The starting design was a nanobody of 113 residues, set against a DUF2218 domain-containing protein from Corynebacterium. Every structure and every binding effect described here was computed, and none was measured.

Target sequence: MTTESTAHVITDRPGRYGKQLTSHLGRRLQSSWDAEAEHGQITFGGEEFSGGLVGEVTLTAAEGTLLLELTTEEQHVEQIESVVGRHLVGFGKKDELNVSFERSNGTAGTSYTAADAPGPKPREER

Starting design: DVQLQASGGGSVQAGGSLRLSCVASQNVSTFNTLGWYRQVPGSQRERVALIVKGKELYAGSVEGRFTISRDNAKNSIYLQMNNLKPEDSAVYYCRATRFRIYWGQGTQVTVSS

Modelled complex:
């Protein structure tokens, strides 16, 4: 079952973050970024290293907003949202980015803030 | 809301041409992206051609053979497909984005050798 998920990330630097995310994930995944159009795409092709995820992410810089558009399957949508959202909020900690997804299938999309960013966490002291 | 109506698919022999049309229910100049995707059975949809900020972007497999265009007065985009090959056989989808992704109905293109 194909589903769509979209997020509108408010930022003064949508092209910078779009290029950064595309470049980062493009180290392992098929991707492209066009600097003049400020548009990119990342393809999850079912590769084992990506957990078998299948889908496409498009990134479009608009005025004051980075548009993230996922076209995927229902069983993959949450995990792709997590990959995209967690990386983006990690890149944008200083800007305190918020990423909230809305899905076309009526289920609730996931949301991410700087607290959800990947990276070293303080160890809990016990 | 936005409706997209795609048409122009059909059957042709290899080397032939087809022109796909997509009519939007709203002004096409208001979309962030406009274009065409295609899907073969067993695969995910793949980008064929897009217009983004006035720039035409093509998949490498169709560059030089396909041309995307826009007619703002008719609220339409087109895909001129020349020198068609059997591997171009797919369902073609018109796609537009603004606040969300909008898809047209698929139109079948079948290229026989």
């Amino acid at each position: 079952m194909t589903t769509e998920s979209t997020a509108h990330v408010i930022t003064d630097r949508p092209g910078r973050y779009g290029k950064q995310l595309t470049s980062h994930l493009g180290r392992r995944l098929q991707s492209s970024w066009d600097a003049e159009a400020e548009h990119g795409q990342i393809t999850f092709g079912g590769e084992e290293f990506s957990g078998g995820l299948v889908g496409e992410v498009t990134l479009t810089a608009a005025e004051g907003t980075l548009l993230l558009e996922l076209t995927t399957e229902e069983q993959h949508v949450e995990q792709i949202e997590s990959v995209v959202g967690r990386h983006l909020v990690g890149f944008g900690k200083k800007d305190e980015l918020n990423v909230s997804f809305e899905r076309s299938n009526g289920t609730a999309g996931t949301s991410y803030t700087a607290a959800d960013a990947p990276g070293p966490k303080p160890r809990e002291e016990r | 809301d936005v409706q997209l109506q795609a048409s122009g698919g059909g059957s042709v022999q290899a080397g032939g041409s087809l022109r796909l049309s997509c009519v939007a229910s709203q002004n096409v100049s208001t979309f962030n992206t406009l274009g065409w995707y295609r899907q073969v059975p067993g695969s995910q949809r793949e980008r064929v051609a897009l217009i983004v900020k006035g720039k035409e972007l093509y998949a490498g497999s169709v560059e030089g053979r396909f041309t995307i265009s826009r007619d703002n007065a008719k609220n339409s985009i087109y895909l001129q497909m020349n020198n068609l090959k059997p591997e171009d056989s797919a369902v073609y989808y018109c796609r537009a984005t603004r606040f969300r992704i909008y898809w047209g109905q698929g139109t079948q293109v079948t290229v026989s050798s």

Residues are numbered sequentially along each chain, not by an antibody scheme. In the starting model, the binder lay across strands of the target and a neighboring loop, on a surface rich in acidic residues. Its CDR2 covered one side. Leu50, Val52 and Leu57 packed around the target's His39, while Lys53 and Lys55 formed salt bridges, the first with Glu38 and the second with Asp34 and Glu36. The CDR3 lay over other strands, where Arg95 paired with the target's Glu69 and hydrogen-bonded to Thr58, Thr97 also bonded to Glu69, and Ile101 packed on Glu4 and Glu69. Between these loops, the CDR1 residues Asn32 and Thr33 rested on the target's Leu67 and Thr60. Framework residues closed the edges: Tyr37 met Glu56, Gln44 reached the backbone of Phe44, and Trp103 bonded to Glu4. Each variant below carried one or two swaps on the template, meaning the best design up to that point.

In this model, N32H appeared to leave the binder better at binding the target, and it became the template. Position 32 is in CDR1. Asn32 had packed on the target's Leu67, and His32 kept that same contact. The likely gain is one of size and aromaticity, since an imidazole ring can offer a nonpolar leucine more surface than a short amide.

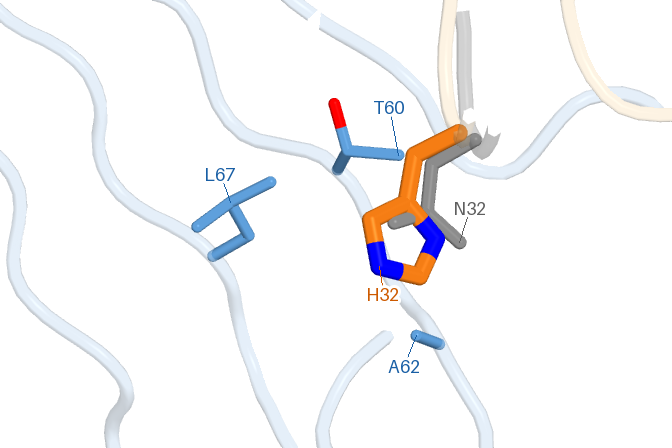
Close-up of N32H beside the target's Thr60, Ala62 and Leu67, with the old side chain in gray, the new one in orange and the target's residues in blue. Only one of the repeated predictions is pictured each time, with dashes for its possible hydrogen bonds; the text goes by what most predictions agree on, which may be fewer bonds.

For H32E/K55R, the predicted direction of binding was downward, so the template stayed as it was. In CDR1, Glu32 made only slight contact with the target's Ala62 and Leu67, where His32 had packed on Leu67. In CDR2, Arg55 kept the salt bridges of Lys55 to Asp34 and Glu36 and also packed on Ala37. A negative charge suits neither a leucine nor an acidic surface, which may account for the loss, but the two swaps were not tested apart.

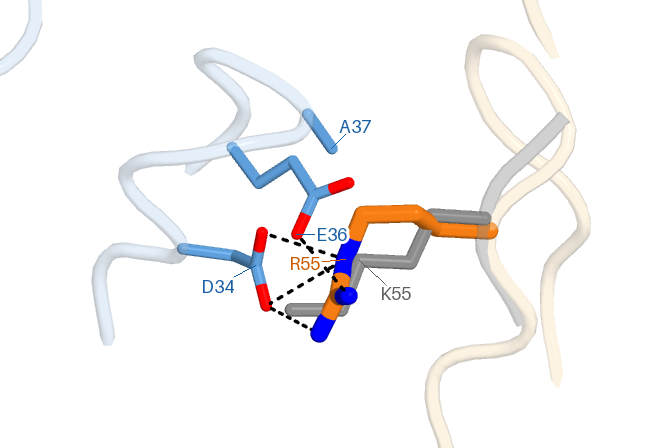
Close-up of K55R beside the target's Asp34, Glu36 and Ala37.

The predicted effect of T33F on affinity was strongly detrimental, and the swap was not kept. Thr33, in CDR1, had lain lightly against the target's His39 and Thr60. With phenylalanine there, the model settled on no reliable placement for the side chain, so no new contacts can be described. The probable trouble is size: a large aromatic ring replaced a small side chain at a point already close to the target.

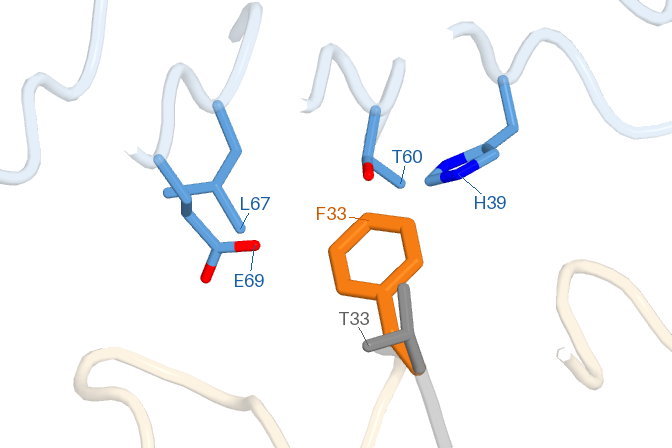
Close-up of T33F, laid onto the earlier design's pose, beside the target's His39, Thr60, Leu67 and Glu69.

The T33V variant showed much poorer binding in the prediction, and the template again held. Val33 packed on the target's Thr60. Elsewhere, the binder's Arg47 gained a salt bridge with Glu56, Arg95 a hydrogen bond to Thr71, and Thr97 packing on Leu67. Against that, Gln44 lost its bond to the backbone of Phe44, and Arg95 its bond to Thr58. Valine is close to threonine in size but has no hydroxyl, which suggests that polarity matters here as well as bulk.

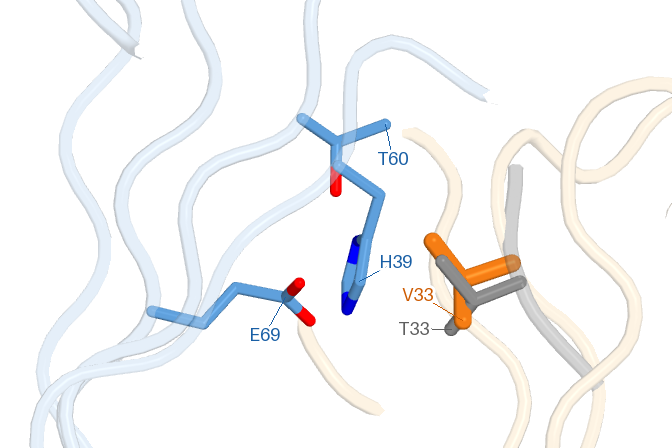
Close-up of T33V beside the target's His39, Thr60 and Glu69.

Under T97Q, binding to the target was predicted to be far worse, and the swap was dropped. Thr97 sits in CDR3, where it had hydrogen-bonded to the target's Glu69 and packed against it. Gln97 was not placed with any confidence. Glutamine can also form hydrogen bonds, so the likelier fault is its longer side chain.

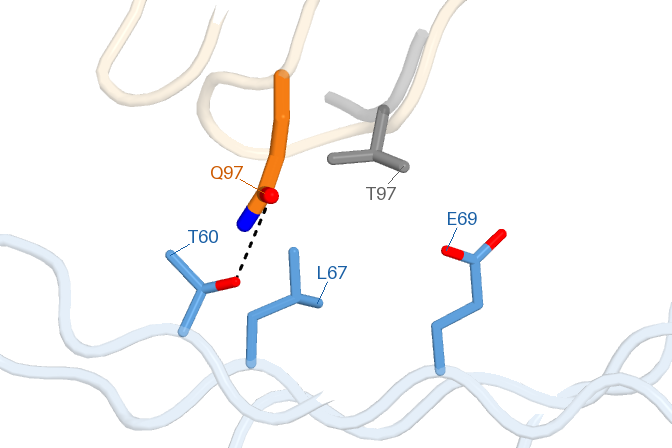
Close-up of T97Q beside the target's Thr60, Leu67 and Glu69.

V52I was predicted to render the binder far less potent at binding the target, and the template was unchanged. Val52, in CDR2, had packed on the target's Ala37 and His39. Isoleucine is just as nonpolar and only one carbon larger, yet the model gave it no dependable position. The inference is that the space around this residue is tight.

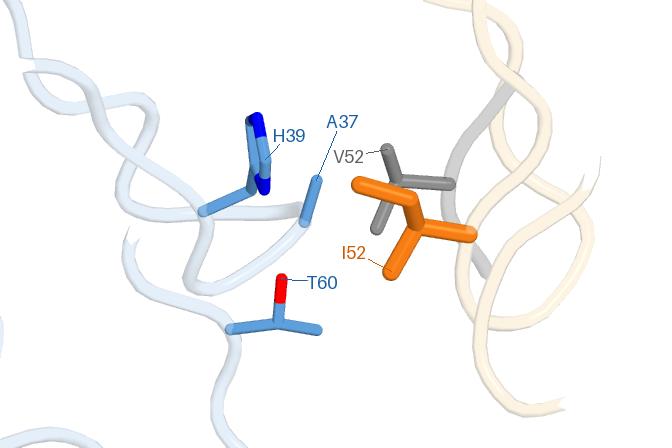
Close-up of V52I beside the target's Ala37, His39 and Thr60.

In this model, T33G appeared to leave the binder far worse at binding the target, so threonine stayed. Gly33 kept no lasting contact with the target, whereas Thr33 had touched His39 and Thr60. Gln44 also lost its hydrogen bond to the backbone of Phe44 and its packing on Gly55, and Arg95 lost its bond to Thr58. Glycine has no side chain to offer, and it probably left a gap in the middle of the interface.

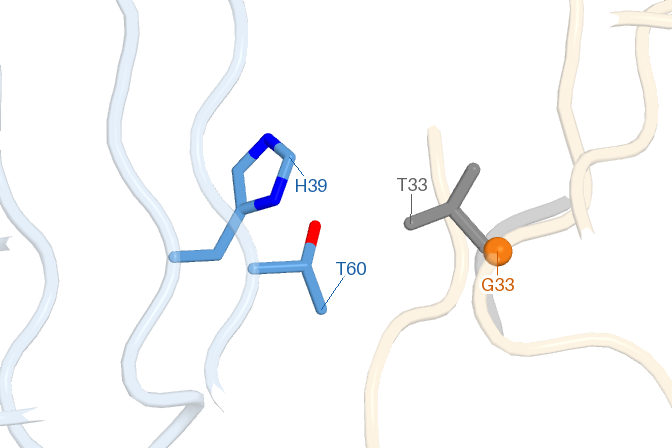
Close-up of T33G beside the target's His39 and Thr60.

For F99A, the predicted direction of binding was downward, and the swap was not carried forward. Residue 99 is in CDR3, where the backbone of Phe99 hydrogen-bonded to the target's His8. Ala99 kept that bond, as a backbone contact can survive a change of side chain, and Thr33 came to pack on Thr60. These contacts do not explain the loss.

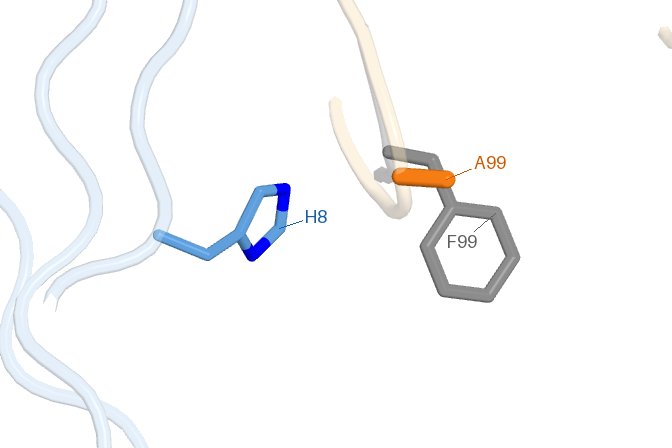
Close-up of F99A beside the target's His8.

The predicted effect of R98Y/I101N on affinity was strongly detrimental, and the template stood. Both residues are in CDR3. Arg98 had made only faint contact with the target's His8 and Leu67, while Ile101 had packed on Glu4 and Glu69. Neither Tyr98 nor Asn101 was modelled with confidence. Replacing the nonpolar isoleucine with a polar amide may have cost packing, but the pair cannot be separated.

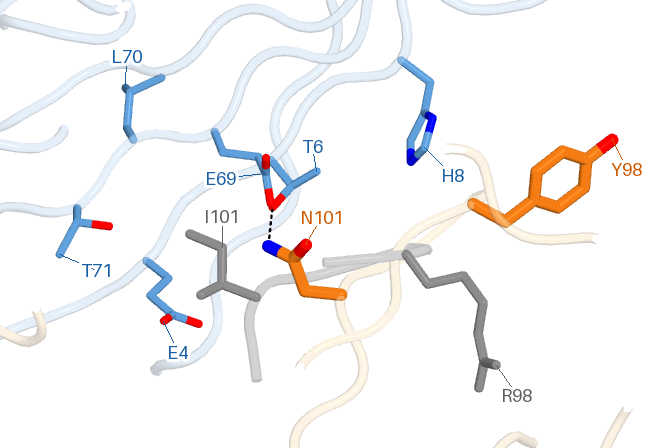
Close-up of R98Y and I101N beside the target's Glu4, Thr6, His8, Glu69, Leu70 and Thr71.

The R100P variant showed much poorer binding in the computation, and arginine was retained. Arg100, also in CDR3, had lightly touched the target's Thr6 and Glu69, and Pro100 held no stable contact. Phe99 now packed on His8 but lost its backbone hydrogen bond to that residue. The bonds from Gln44 to the backbone of Phe44 and from Arg95 to Thr58 were lost too. Proline removes a positive charge near an acidic residue and also stiffens the chain, and either could have contributed.

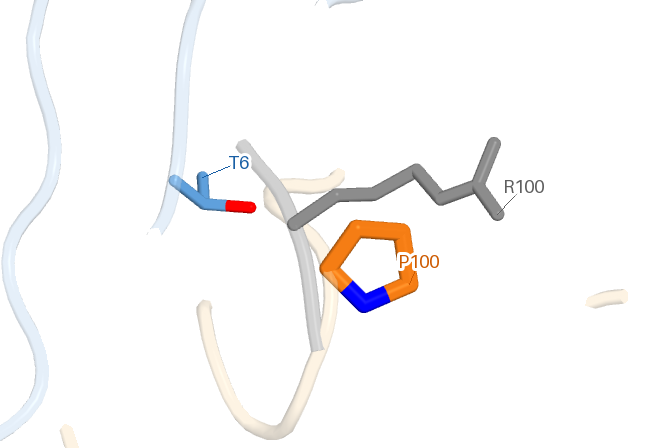
Close-up of R100P beside the target's Thr6.

Under F99V, binding to the target was predicted to be worse, and the template remained in place. The backbone of Val99 still hydrogen-bonded to the target's His8, as that of Phe99 had. Gln44 lost its bond to the backbone of Phe44, which may be part of the cost. Nothing at position 99 itself accounts for the result.

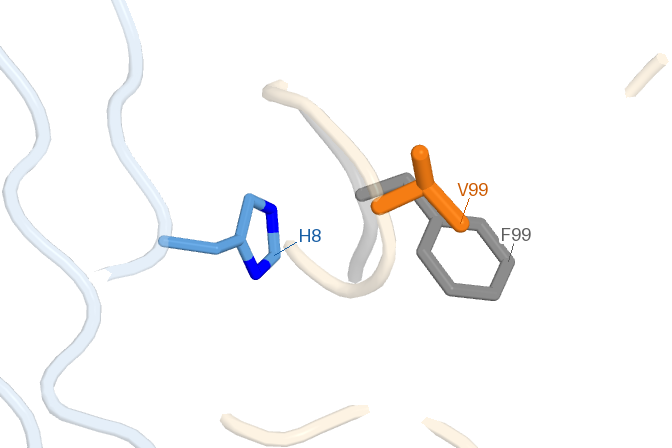
Close-up of F99V beside the target's His8.

I101L was predicted to render the binder far less potent at binding the target, and it was set aside. Ile101 had packed on the target's Glu4 and Glu69, whereas Leu101 was given no trustworthy position. The two side chains are equally nonpolar and have the same number of carbons, so the difference presumably lies in shape.

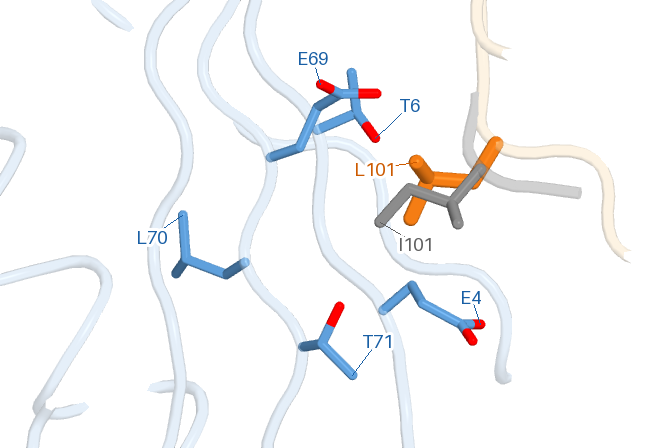
Close-up of I101L beside the target's Glu4, Thr6, Glu69, Leu70 and Thr71.

In this model, R98L/F99N appeared to leave the binder better at binding the target, and the pair entered the template. Leu98 made the same faint contact with the target's His8 and Leu67 as Arg98 had. Asn99 kept the backbone hydrogen bond to His8, and Thr33 packed on Thr60. A nonpolar side chain may be more at ease than a charged one near Leu67, but neither swap was tried alone, so the gain belongs to the pair.

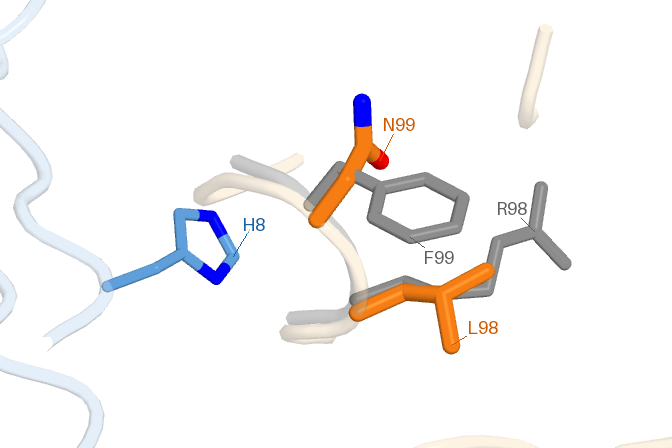
Close-up of R98L and F99N beside the target's His8.

For R100T, the predicted direction of binding was downward, and Arg100 was kept. Thr100 formed a hydrogen bond to the target's Thr6, where Arg100 had only brushed Thr6 and Glu69. One new bond apparently did not make up for the lost positive charge near Glu69.

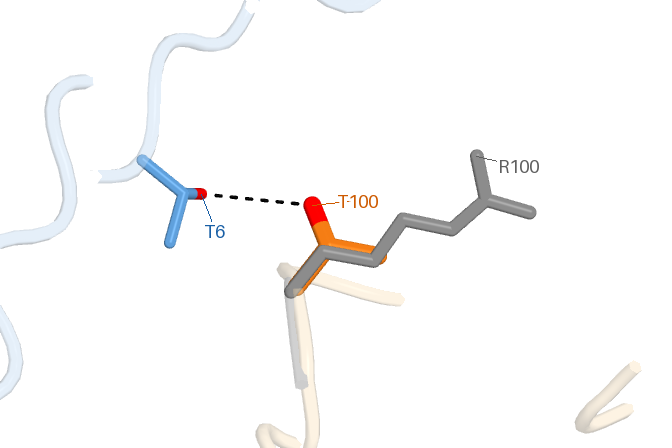
Close-up of R100T beside the target's Thr6.

The predicted effect of V52Y/I101L on affinity was strongly detrimental, and the template did not change. Val52 had packed on the target's Ala37 and His39, and Ile101 on Glu4 and Glu69. Neither replacement was confidently placed. Tyrosine is much larger than valine, so crowding in CDR2 is plausible, but I101L had already done badly alone, and the share due to V52Y is unknown.

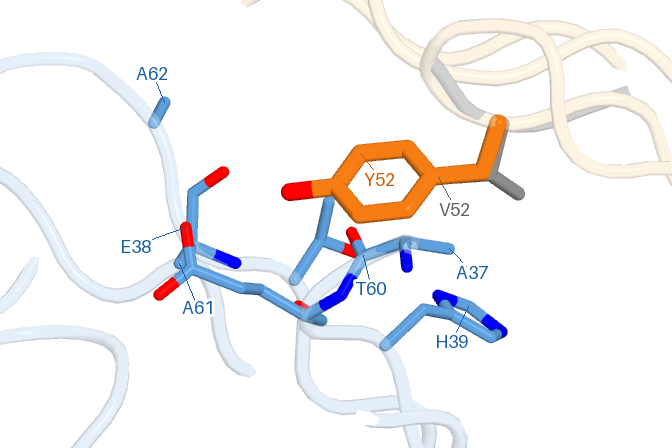
Close-up of V52Y, laid onto the earlier design's pose, beside the target's Ala37, Glu38, His39, Thr60, Ala61 and Ala62.

The R100Y variant showed poorer binding in the prediction, and arginine stayed once more. Tyr100 hydrogen-bonded to the target's Glu102 and packed against it, a residue Arg100 had not touched. As with threonine, a new contact came at the price of the positive charge, which may be what counts on this acidic surface.

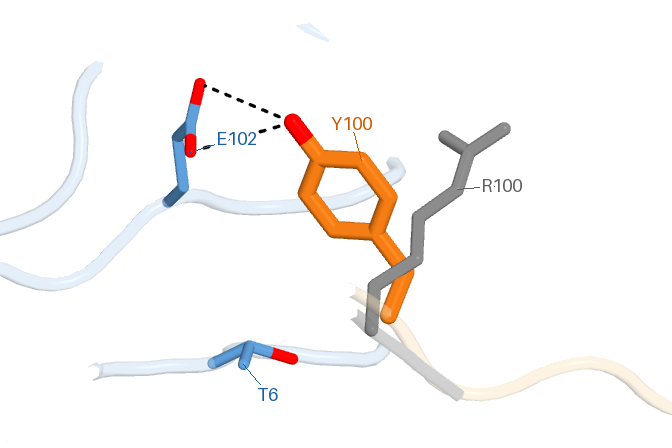
Close-up of R100Y beside the target's Thr6 and Glu102.

Under T97S, binding to the target was predicted to be better, and the swap joined the template. In the template of that stage, Thr97 packed on the target's Glu69 without a hydrogen bond, and Ser97 formed one. Serine keeps the hydroxyl and sheds a methyl group, so it is probably better able to bond with the carboxylate in a confined space.

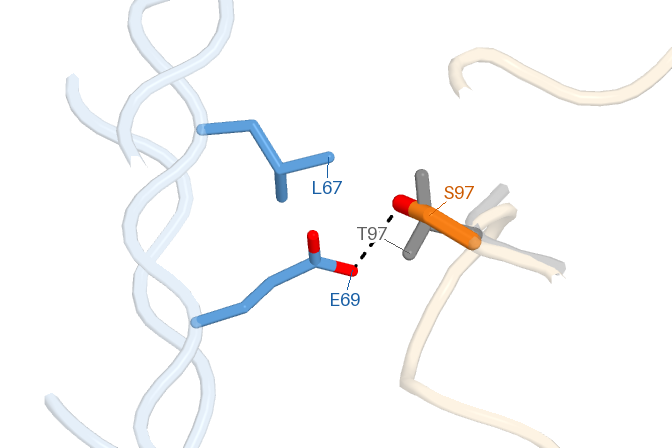
Close-up of T97S beside the target's Leu67 and Glu69.

L50Y was predicted to render the binder less potent at binding the target, and it was not adopted. Tyr50, in CDR2, packed on the target's His39 just as Leu50 had, but the neighboring Leu57 lost its own packing on that histidine. The bulkier ring may have gained its place at the expense of Leu57.

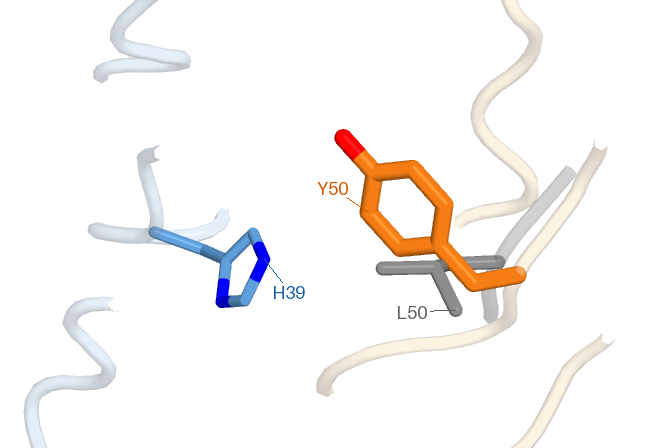
Close-up of L50Y beside the target's His39.

The best design overall therefore carried N32H, R98L, F99N and T97S, and its predicted binding was far better than that of the starting design.

Final design: DVQLQASGGGSVQAGGSLRLSCVASQNVSTFHTLGWYRQVPGSQRERVALIVKGKELYAGSVEGRFTISRDNAKNSIYLQMNNLKPEDSAVYYCRASLNRIYWGQGTQVTVSS

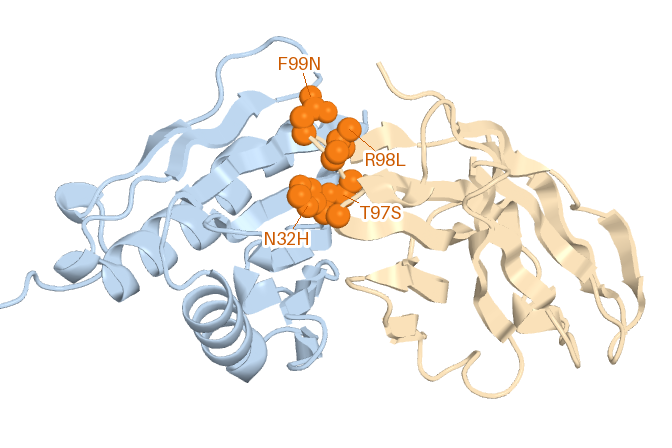
The whole final complex, with the target in pale blue, the binder in pale orange and the side chains that differ from the start as orange spheres.

Its interface was modelled with confidence and kept most of the original contacts. The salt bridges of Lys53, Lys55 and Arg95 all remained, and Gln44 now hydrogen-bonded to the backbone of both Phe44 and Gly55.

Taken together, the predictions favor a binder that brings positive charge to this target's acidic surface and small, closely fitted side chains to its center. Lysines at 53 and 55 and arginine at 95 answer Glu38, Asp34, Glu36 and Glu69. These roles are read from the contacts, as only Lys55 was changed, and never alone. Arginine is also favored at 100, where proline, threonine and tyrosine all did worse, even when they found new bonds.

Around His39, the predictions favor leucine at 50 and valine at 52, where even one extra carbon was costly. Position 33 wants a side chain both small and polar: phenylalanine, valine and glycine all failed badly in the model. Position 97 wants a short hydroxyl side chain facing Glu69, with serine preferred to threonine and glutamine best avoided. Position 101 wants isoleucine, which leucine could not replace.

At 32, histidine against Leu67 was favored over asparagine, while glutamate looks unwise, though it was tried only alongside K55R. At 98 and 99, leucine and asparagine are favored as a pair. Alanine and valine at 99 did worse, but they were tested beside Arg98, so which residue matters more remains open.